Student: The target is an S-protein homolog from Punica granatum: MTMFEKYASSFILVSLFLLWNQGTVCVKADSVTVRIEPDYPGSSSFGIHCESADDDLGGHTIAQGSFYSFDFSPNVWGTTLFHCALDWQGRGVSFAIYDEKRDLISRCDKLCLWKVRPDGVVGFPENHKESSDLFFPWTR

The starting minibinder is: QEDDDAALSAEFRELWAEYSRAYREEARENRRRRRRRSRGGGRRRRGEDYDSFEDWIRDFNRDWAERRAAQ

Computed backbone of the complex, before any changes:
Amino acid sequence: MTMFEKYASSFILVSLFLLWNQGTVCVKADSVTVRIEPDYPGSSSFGIHCESADDDLGGHTIAQGSFYSFDFSPNVWGTTLFHCALDWQGRGVSFAIYDEKRDLISRCDKLCLWKVRPDGVVGFPENHKESSDLFFPWTR
Amino acid sequence: QEDDDAALSAEFRELWAEYSRAYREEARENRRRRRRRSRGGGRRRRGEDYDSFEDWIRDFNRDWAERRAAQ
């Protein structure tokens, strides 16, 4: 009765260890991705510089056919805010690319998609109920 | 025409970077002031915490609009 029980206990511990490590591989459950990409004709690039209250994500130049993205975990206080300045062909706009009060519950919980268009920047809800639901025209 | 667009894009980027740097400097100074007070004066001052991030964005947008109107 001792030898058989020892093997059964070791098998259970090894099985629990494998299940535990499998669960820890999925660490992205709490993160949000913001993605913005060109949706305009021609070969021009756009510039983007995003910031939160605590982080400066820096300036980037994004070529046609490419995209800009970043990941973060929304804070538990509901106050996560990223604001960007975006320029394209001598036009510019500043806008909240992510605002937790606007976005987390009602728009996008895993992927917040944006496109740069000839008339401005457009945002899309993740559930795809409508084509776009946010629009920020270029400021003159 | 392309040279004009590049110059406007550069002006917009440089103005934003200037406002961003000023915000970061102010935020750092506010943290020093709170530490020196050390008494937990719980009243938030307008424009020095989370609200100041949104306030300098509003200031940036006003400045840019004024520069564009002067062109």

How does it sit?

Tutor: Two helices lie against the target's strands and loops. On the first, binder F12 and W16 cover the strand surface around target A85, while R13 and R24 pair with target D87 and E51. The second runs past target L81, H83 and S94. All structures and binding changes here come from a model's assessment of the interface, not from measurement.

Student: Binder R13, in the first helix, forms a salt bridge with target D87. What does R13W do?

Tutor: It is predicted to stabilize the complex, and this design becomes the parent sequence. W13 hydrogen bonds to target D87 and spreads over G47, I48, H49, A85 and L86. The broad ring probably buries more strand surface while keeping a polar link.

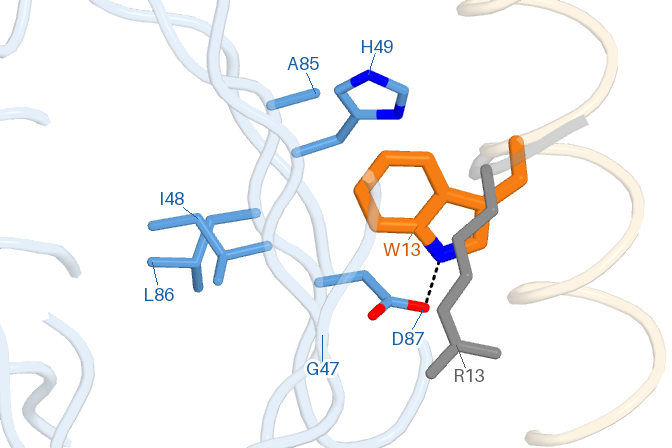
R13W near target H49, A85 and D87, with the old side chain gray, the new one orange and target residues blue. These views use one predicted model apiece and draw its polar contacts as dashes; the description keeps to bonds found in a majority of the models.

Student: In the second helix, binder G47 has no lasting contact, and F53 rests on target L81, H83 and A96. What about G47R/F53A?

Tutor: The design ranks better, so both edits are carried forward. Binder A53 touches only target H83, while binder Y23 gains contacts with target E51, S52 and A53. Removing bulk may let the helices settle, despite R47 lying near the like charge of target K101, but neither edit is tested alone.

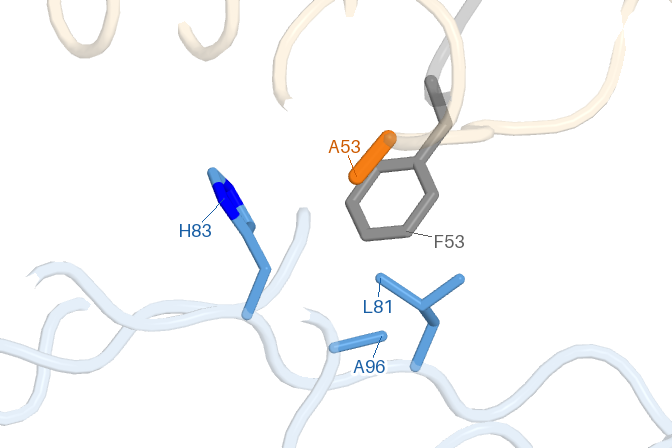
F53A beside target L81, H83 and A96.

Student: Binder E14, in the first helix, has no regular partner on the target. How does E14R fare?

Tutor: The ranking is essentially unchanged, and the parent sequence stays. R14 finds no partner either, which probably explains why reversing the charge matters little.

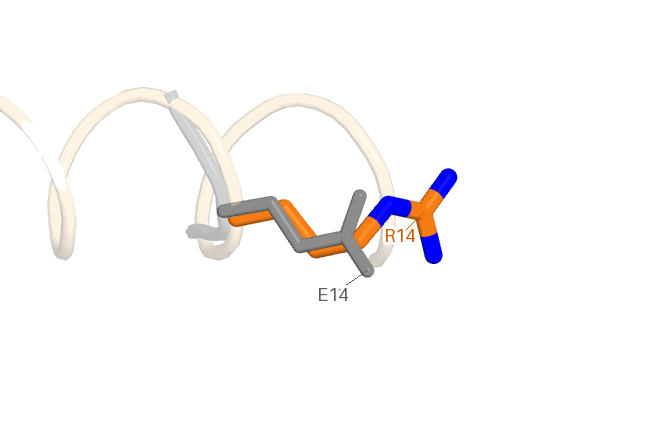
E14R, with no target residue close enough to draw.

Student: Binder R47 is near target K101, D51 touches target A53, and N61 hydrogen bonds to target S94. What comes of R47K/D51L/N61S?

Tutor: The modelled interaction is about as strong, and the edits are dropped. All three new residues make little or no contact. Binder I57 and W64 pick up target S94 and T139, perhaps compensating.

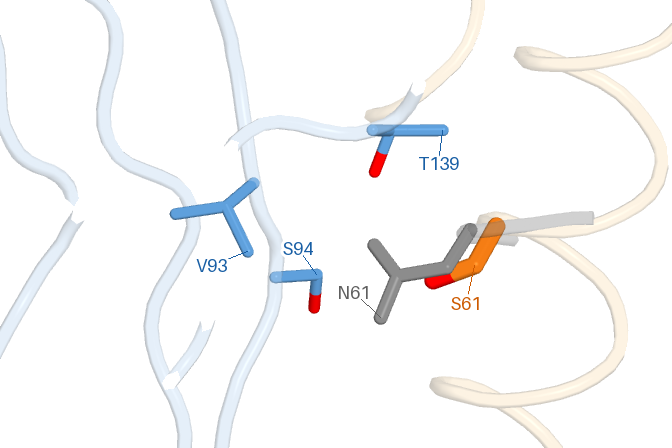
N61S near target V93, S94 and T139.

Student: Binder W16 covers target H49, E51 and A85, S20 hydrogen bonds to target E51, and W64 grazes target G92 and T139. And W16L/S20N/W64H?

Tutor: This is predicted to destabilize the complex greatly and is discarded. The binder cannot be placed reliably, so its contacts are unknown. Losing the large central ring of W16 is a plausible cause, though the other edits may contribute.

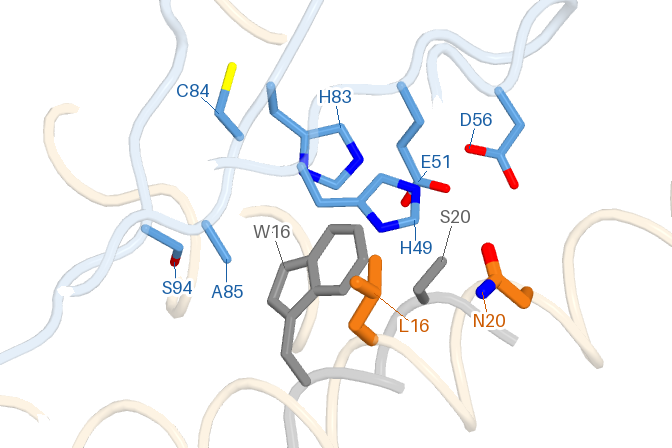
W16L/S20N, laid onto the earlier design's pose, near target H49, E51, H83 and A85.

Student: Binder Y23 lies against target E51, S52, A53 and H83, while F60 and N61 both meet target S94. What happens with Y23L/F60V/N61M?

Tutor: It ranks far worse, leaving the parent sequence in place. No trustworthy arrangement emerges. Trading two aromatic rings for smaller side chains may remove support from both helices at once.

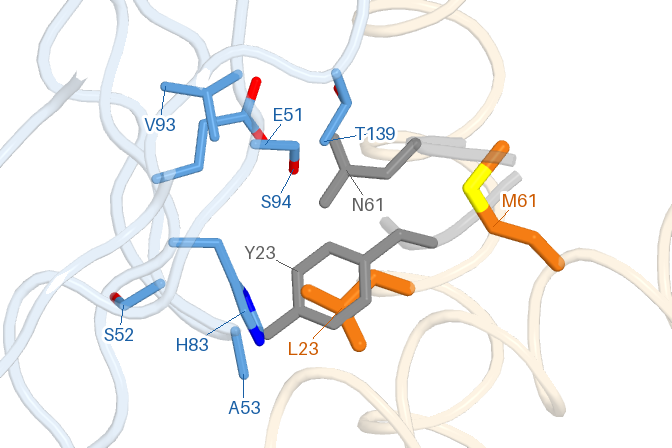
Y23L/N61M with target E51, A53, H83 and S94.

Student: Binder R24 pairs with target E51, and R68 sits against target R140. Does R24K/R68M matter?

Tutor: Predicted stability hardly moves, so neither edit is kept. K24 forms salt bridges with target E51 and D56, suggesting that lysine can supply the charge here. M68 leaves target R140, giving up packing along with a possible repulsion.

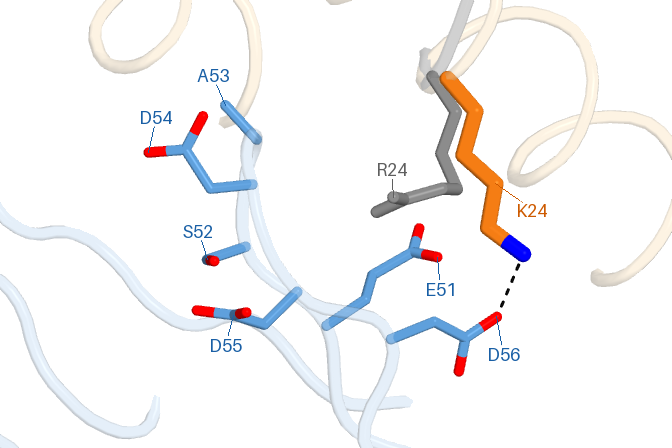
R24K beside target E51, S52 and D56.

Student: Binder R31 bonds to target D54 and the backbone of target A53, and binder A65 touches target T139. What about R31Y/A65L?

Tutor: The design ranks level with the parent sequence, which stays. Y31 makes no consistent contact, and L65 leans on target R140. Either the lost salt bridge contributes little or the changes offset each other.

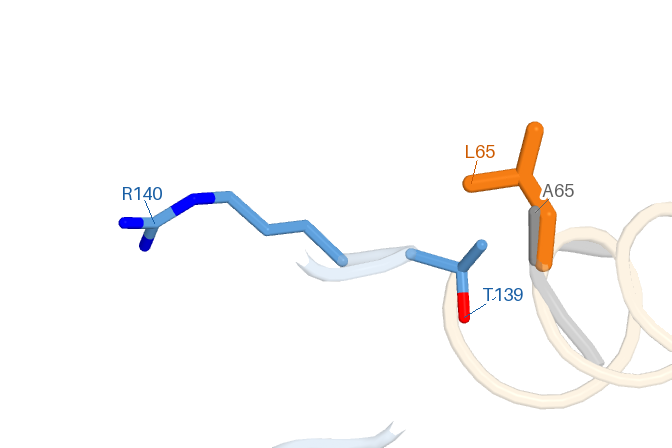
A65L near target T139 and R140.

Student: Binder Y23 hydrogen bonds to the backbone of target A53, R47 is near target K101, and W56 has no stable contact. How does Y23F/R47E/W56K do?

Tutor: The modelled interaction gets stronger, and all three edits join the parent sequence. F23 keeps the ring packing without the hydrogen bond. E47 touches target T79 and pairs with K101, while binder K56 forms a salt bridge with target E51 and a hydrogen bond to H83. Better charge matching is the likely reason, though the credit cannot be divided.

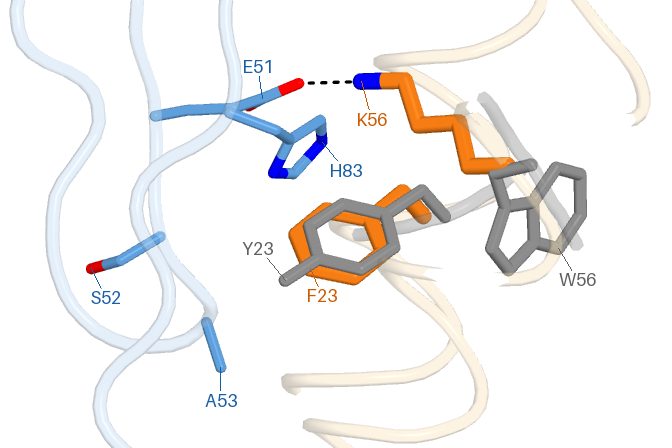
Y23F/W56K beside target E51, S52, A53 and H83.

Student: Binder K56 holds target E51 and H83, and I57 contacts target H83, S94, F95 and A96. What does K56Y/I57H give?

Tutor: A much weaker modelled interaction, so it is set aside. Both new rings touch target H83, but position 56 loses its salt bridge and hydrogen bond. The bridges from binder R46 and E47 to target D54 and K101 also vanish. Removing the charge, putting polar histidine on a hydrophobic patch, or both could be responsible.

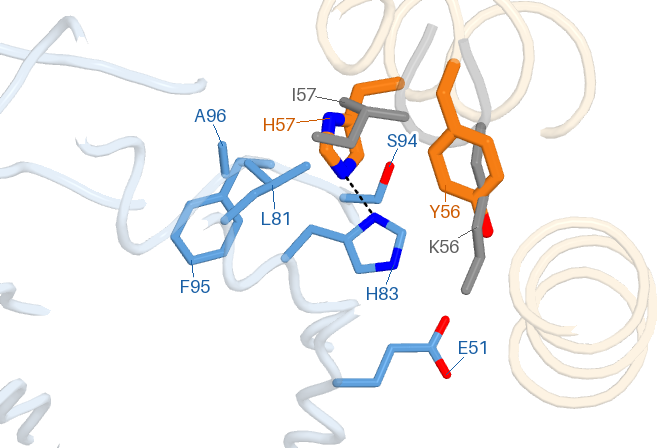
K56Y/I57H among target E51, H83, F95 and A96.

Student: Binder R46, in the second helix, pairs with target D54 and rests on W77. And R46K?

Tutor: It ranks about the same and is not adopted. K46 keeps both contacts, so either long, positive side chain seems to serve.

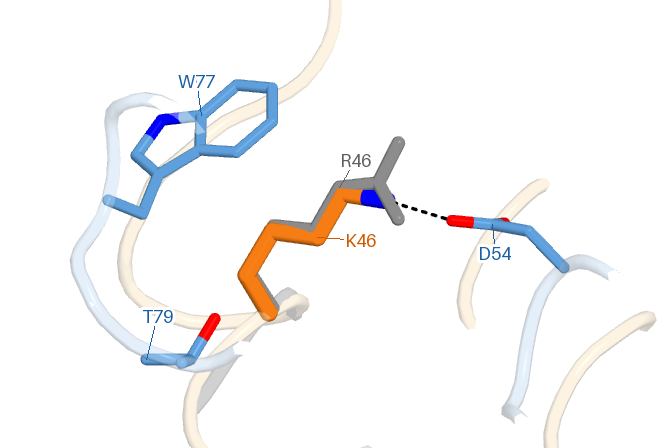
R46K near target D54, W77 and T79.

Student: Binder N61 hydrogen bonds to both the side chain and backbone of target S94. What does N61S do alone?

Tutor: Predicted stability is much as before, and N61 stays. The shorter serine only brushes target S94, suggesting that those hydrogen bonds are dispensable.

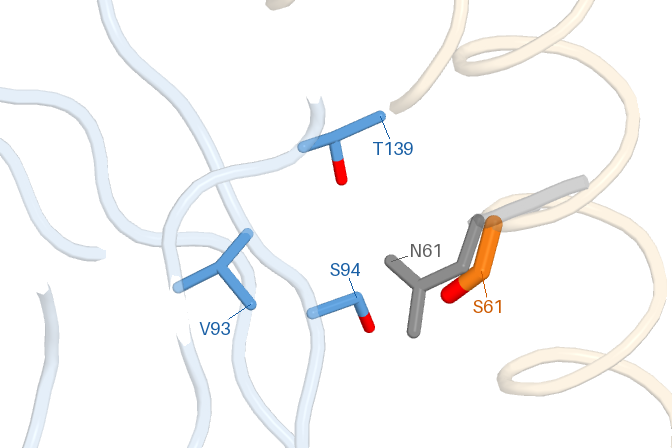
N61S beside target V93, S94 and T139.

Student: Binder L8 touches target G90, while S20 and N61 bond to target E51 and S94. How about L8A/S20G/N61S?

Tutor: There is no clear change in rank, so the parent sequence remains. A8 still reaches target G90, while binder G20 and S61 scarcely meet their partners. These small polar contacts appear to carry little of the interface.

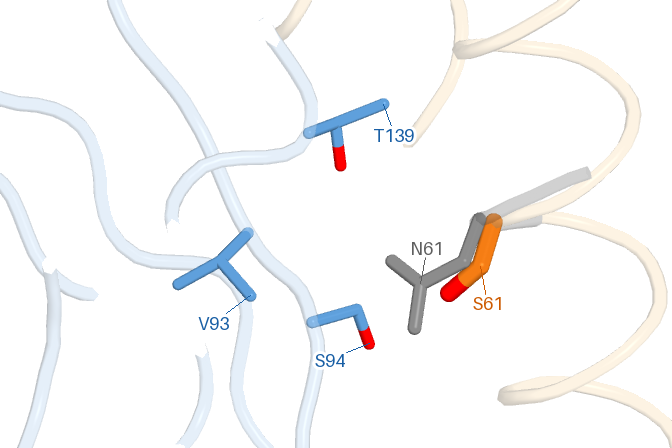
N61S with target V93, S94 and T139.

Student: In the second helix, binder R43 lies on target W77, and W64 on target T139. What follows from R43A/W64Y?

Tutor: The modelled interaction holds steady, and neither edit is retained. A43 nearly loses target W77, while Y64 still meets target T139. A smaller ring apparently suffices there.

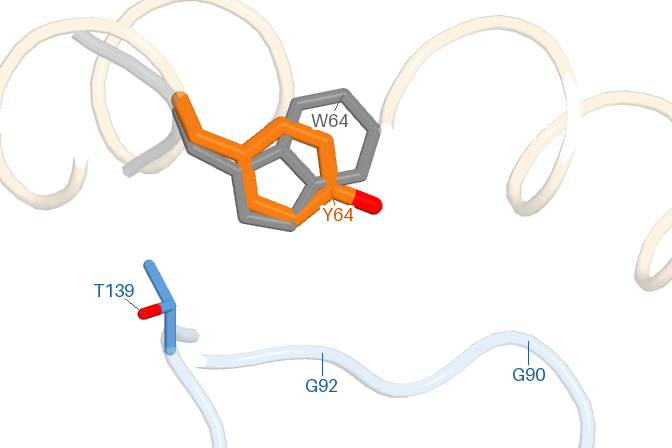
W64Y near target G90, G92 and T139.

Student: Returning to binder N61 and its bonds to target S94, what about N61M?

Tutor: It ranks alongside the parent sequence without replacing it. M61 lies against target V93 and S94, perhaps trading hydrogen bonds for packing. This points toward the aromatic edits in Y23L/F60V/N61M, although that design had a different parent sequence.

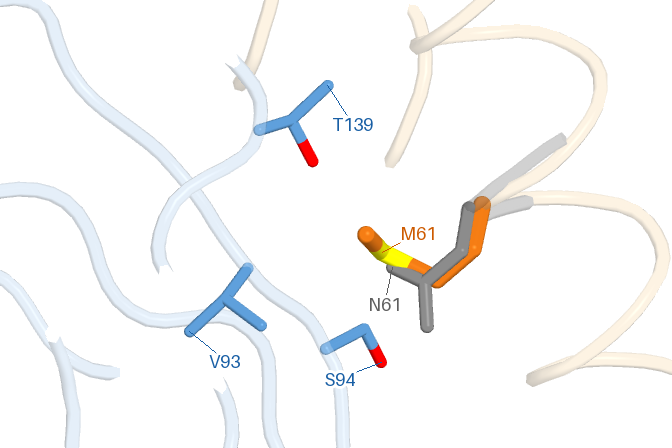
N61M beside target V93, S94 and T139.

Student: Binder R43 rests against target W77. What does R43E do?

Tutor: It is predicted to leave stability about the same, and R43 stays. E43 only skims target W77. As with alanine, the result suggests this contact is peripheral.

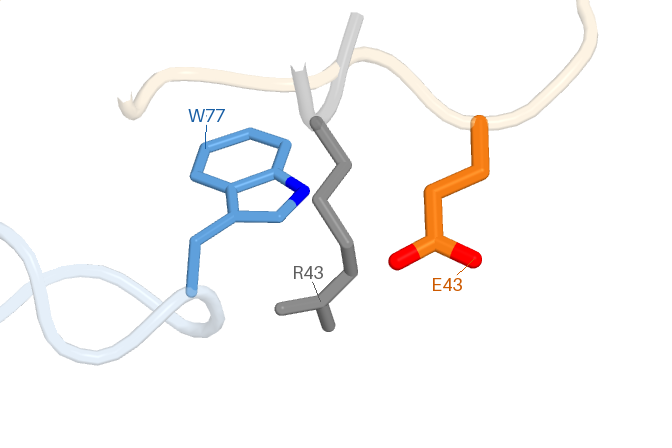
R43E near target W77, with the old binder laid onto the new pose.

Student: Binder F12 covers target A85, L86, D87, G92 and V93, F23 lies across target E51 to A53 and H83, and E47 pairs with target K101. And F12M/F23H/E47L?

Tutor: The design ranks worse and is dropped. M12 reaches only target D87 and G92, H23 makes little contact, and L47 keeps target T79 without the salt bridge. Reduced aromatic packing and the lost charge pair may each contribute.

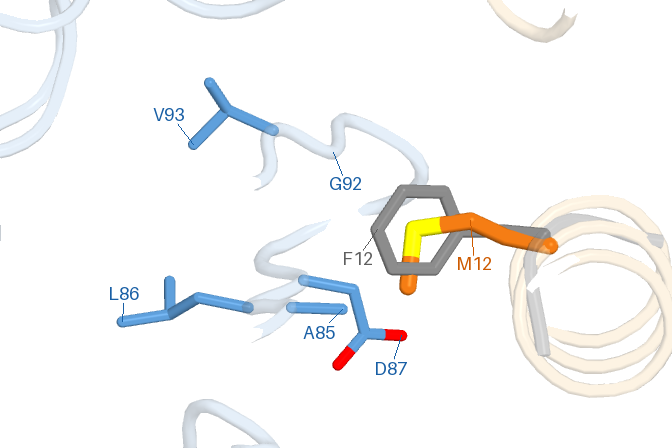
F12M against target A85, L86, D87, G92 and V93.

Student: Which design is best overall?

Tutor: The one carrying R13W/Y23F/G47E/F53A/W56K, which ranks far better than the start and has a confidently predicted interface: QEDDDAALSAEFWELWAEYSRAFREEARENRRRRRRRSRGGGRRRREEDYDSAEDKIRDFNRDWAERRAAQ

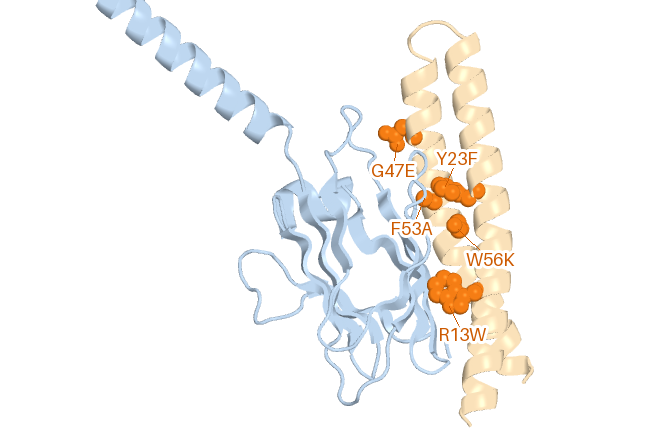
The whole final complex, with the target pale blue, the binder pale orange and side chains that differ from the start as orange spheres.

Student: What does this target want from a binder?

Tutor: The predictions favor an aromatic face on the first helix, with F12, W13 and W16 over the strands around target H49, A85 and D87, and F23 against target E51 to A53. Only W13 is supported by an isolated edit.

On the second helix, they favor complementary charges: K56 for target E51, E47 for target K101, and arginine or lysine at binder position 46 for target D54. A small residue at binder position 53 and a hydrophobic one at 57 appear to suit the surface around target L81, H83 and A96.

Binder positions 14, 43 and 61 tolerate the replacements tried alone. Avoid shrinking the rings at binder positions 12, 16 and 23, or replacing K56 and I57 together, bearing in mind that these warnings come from combined edits.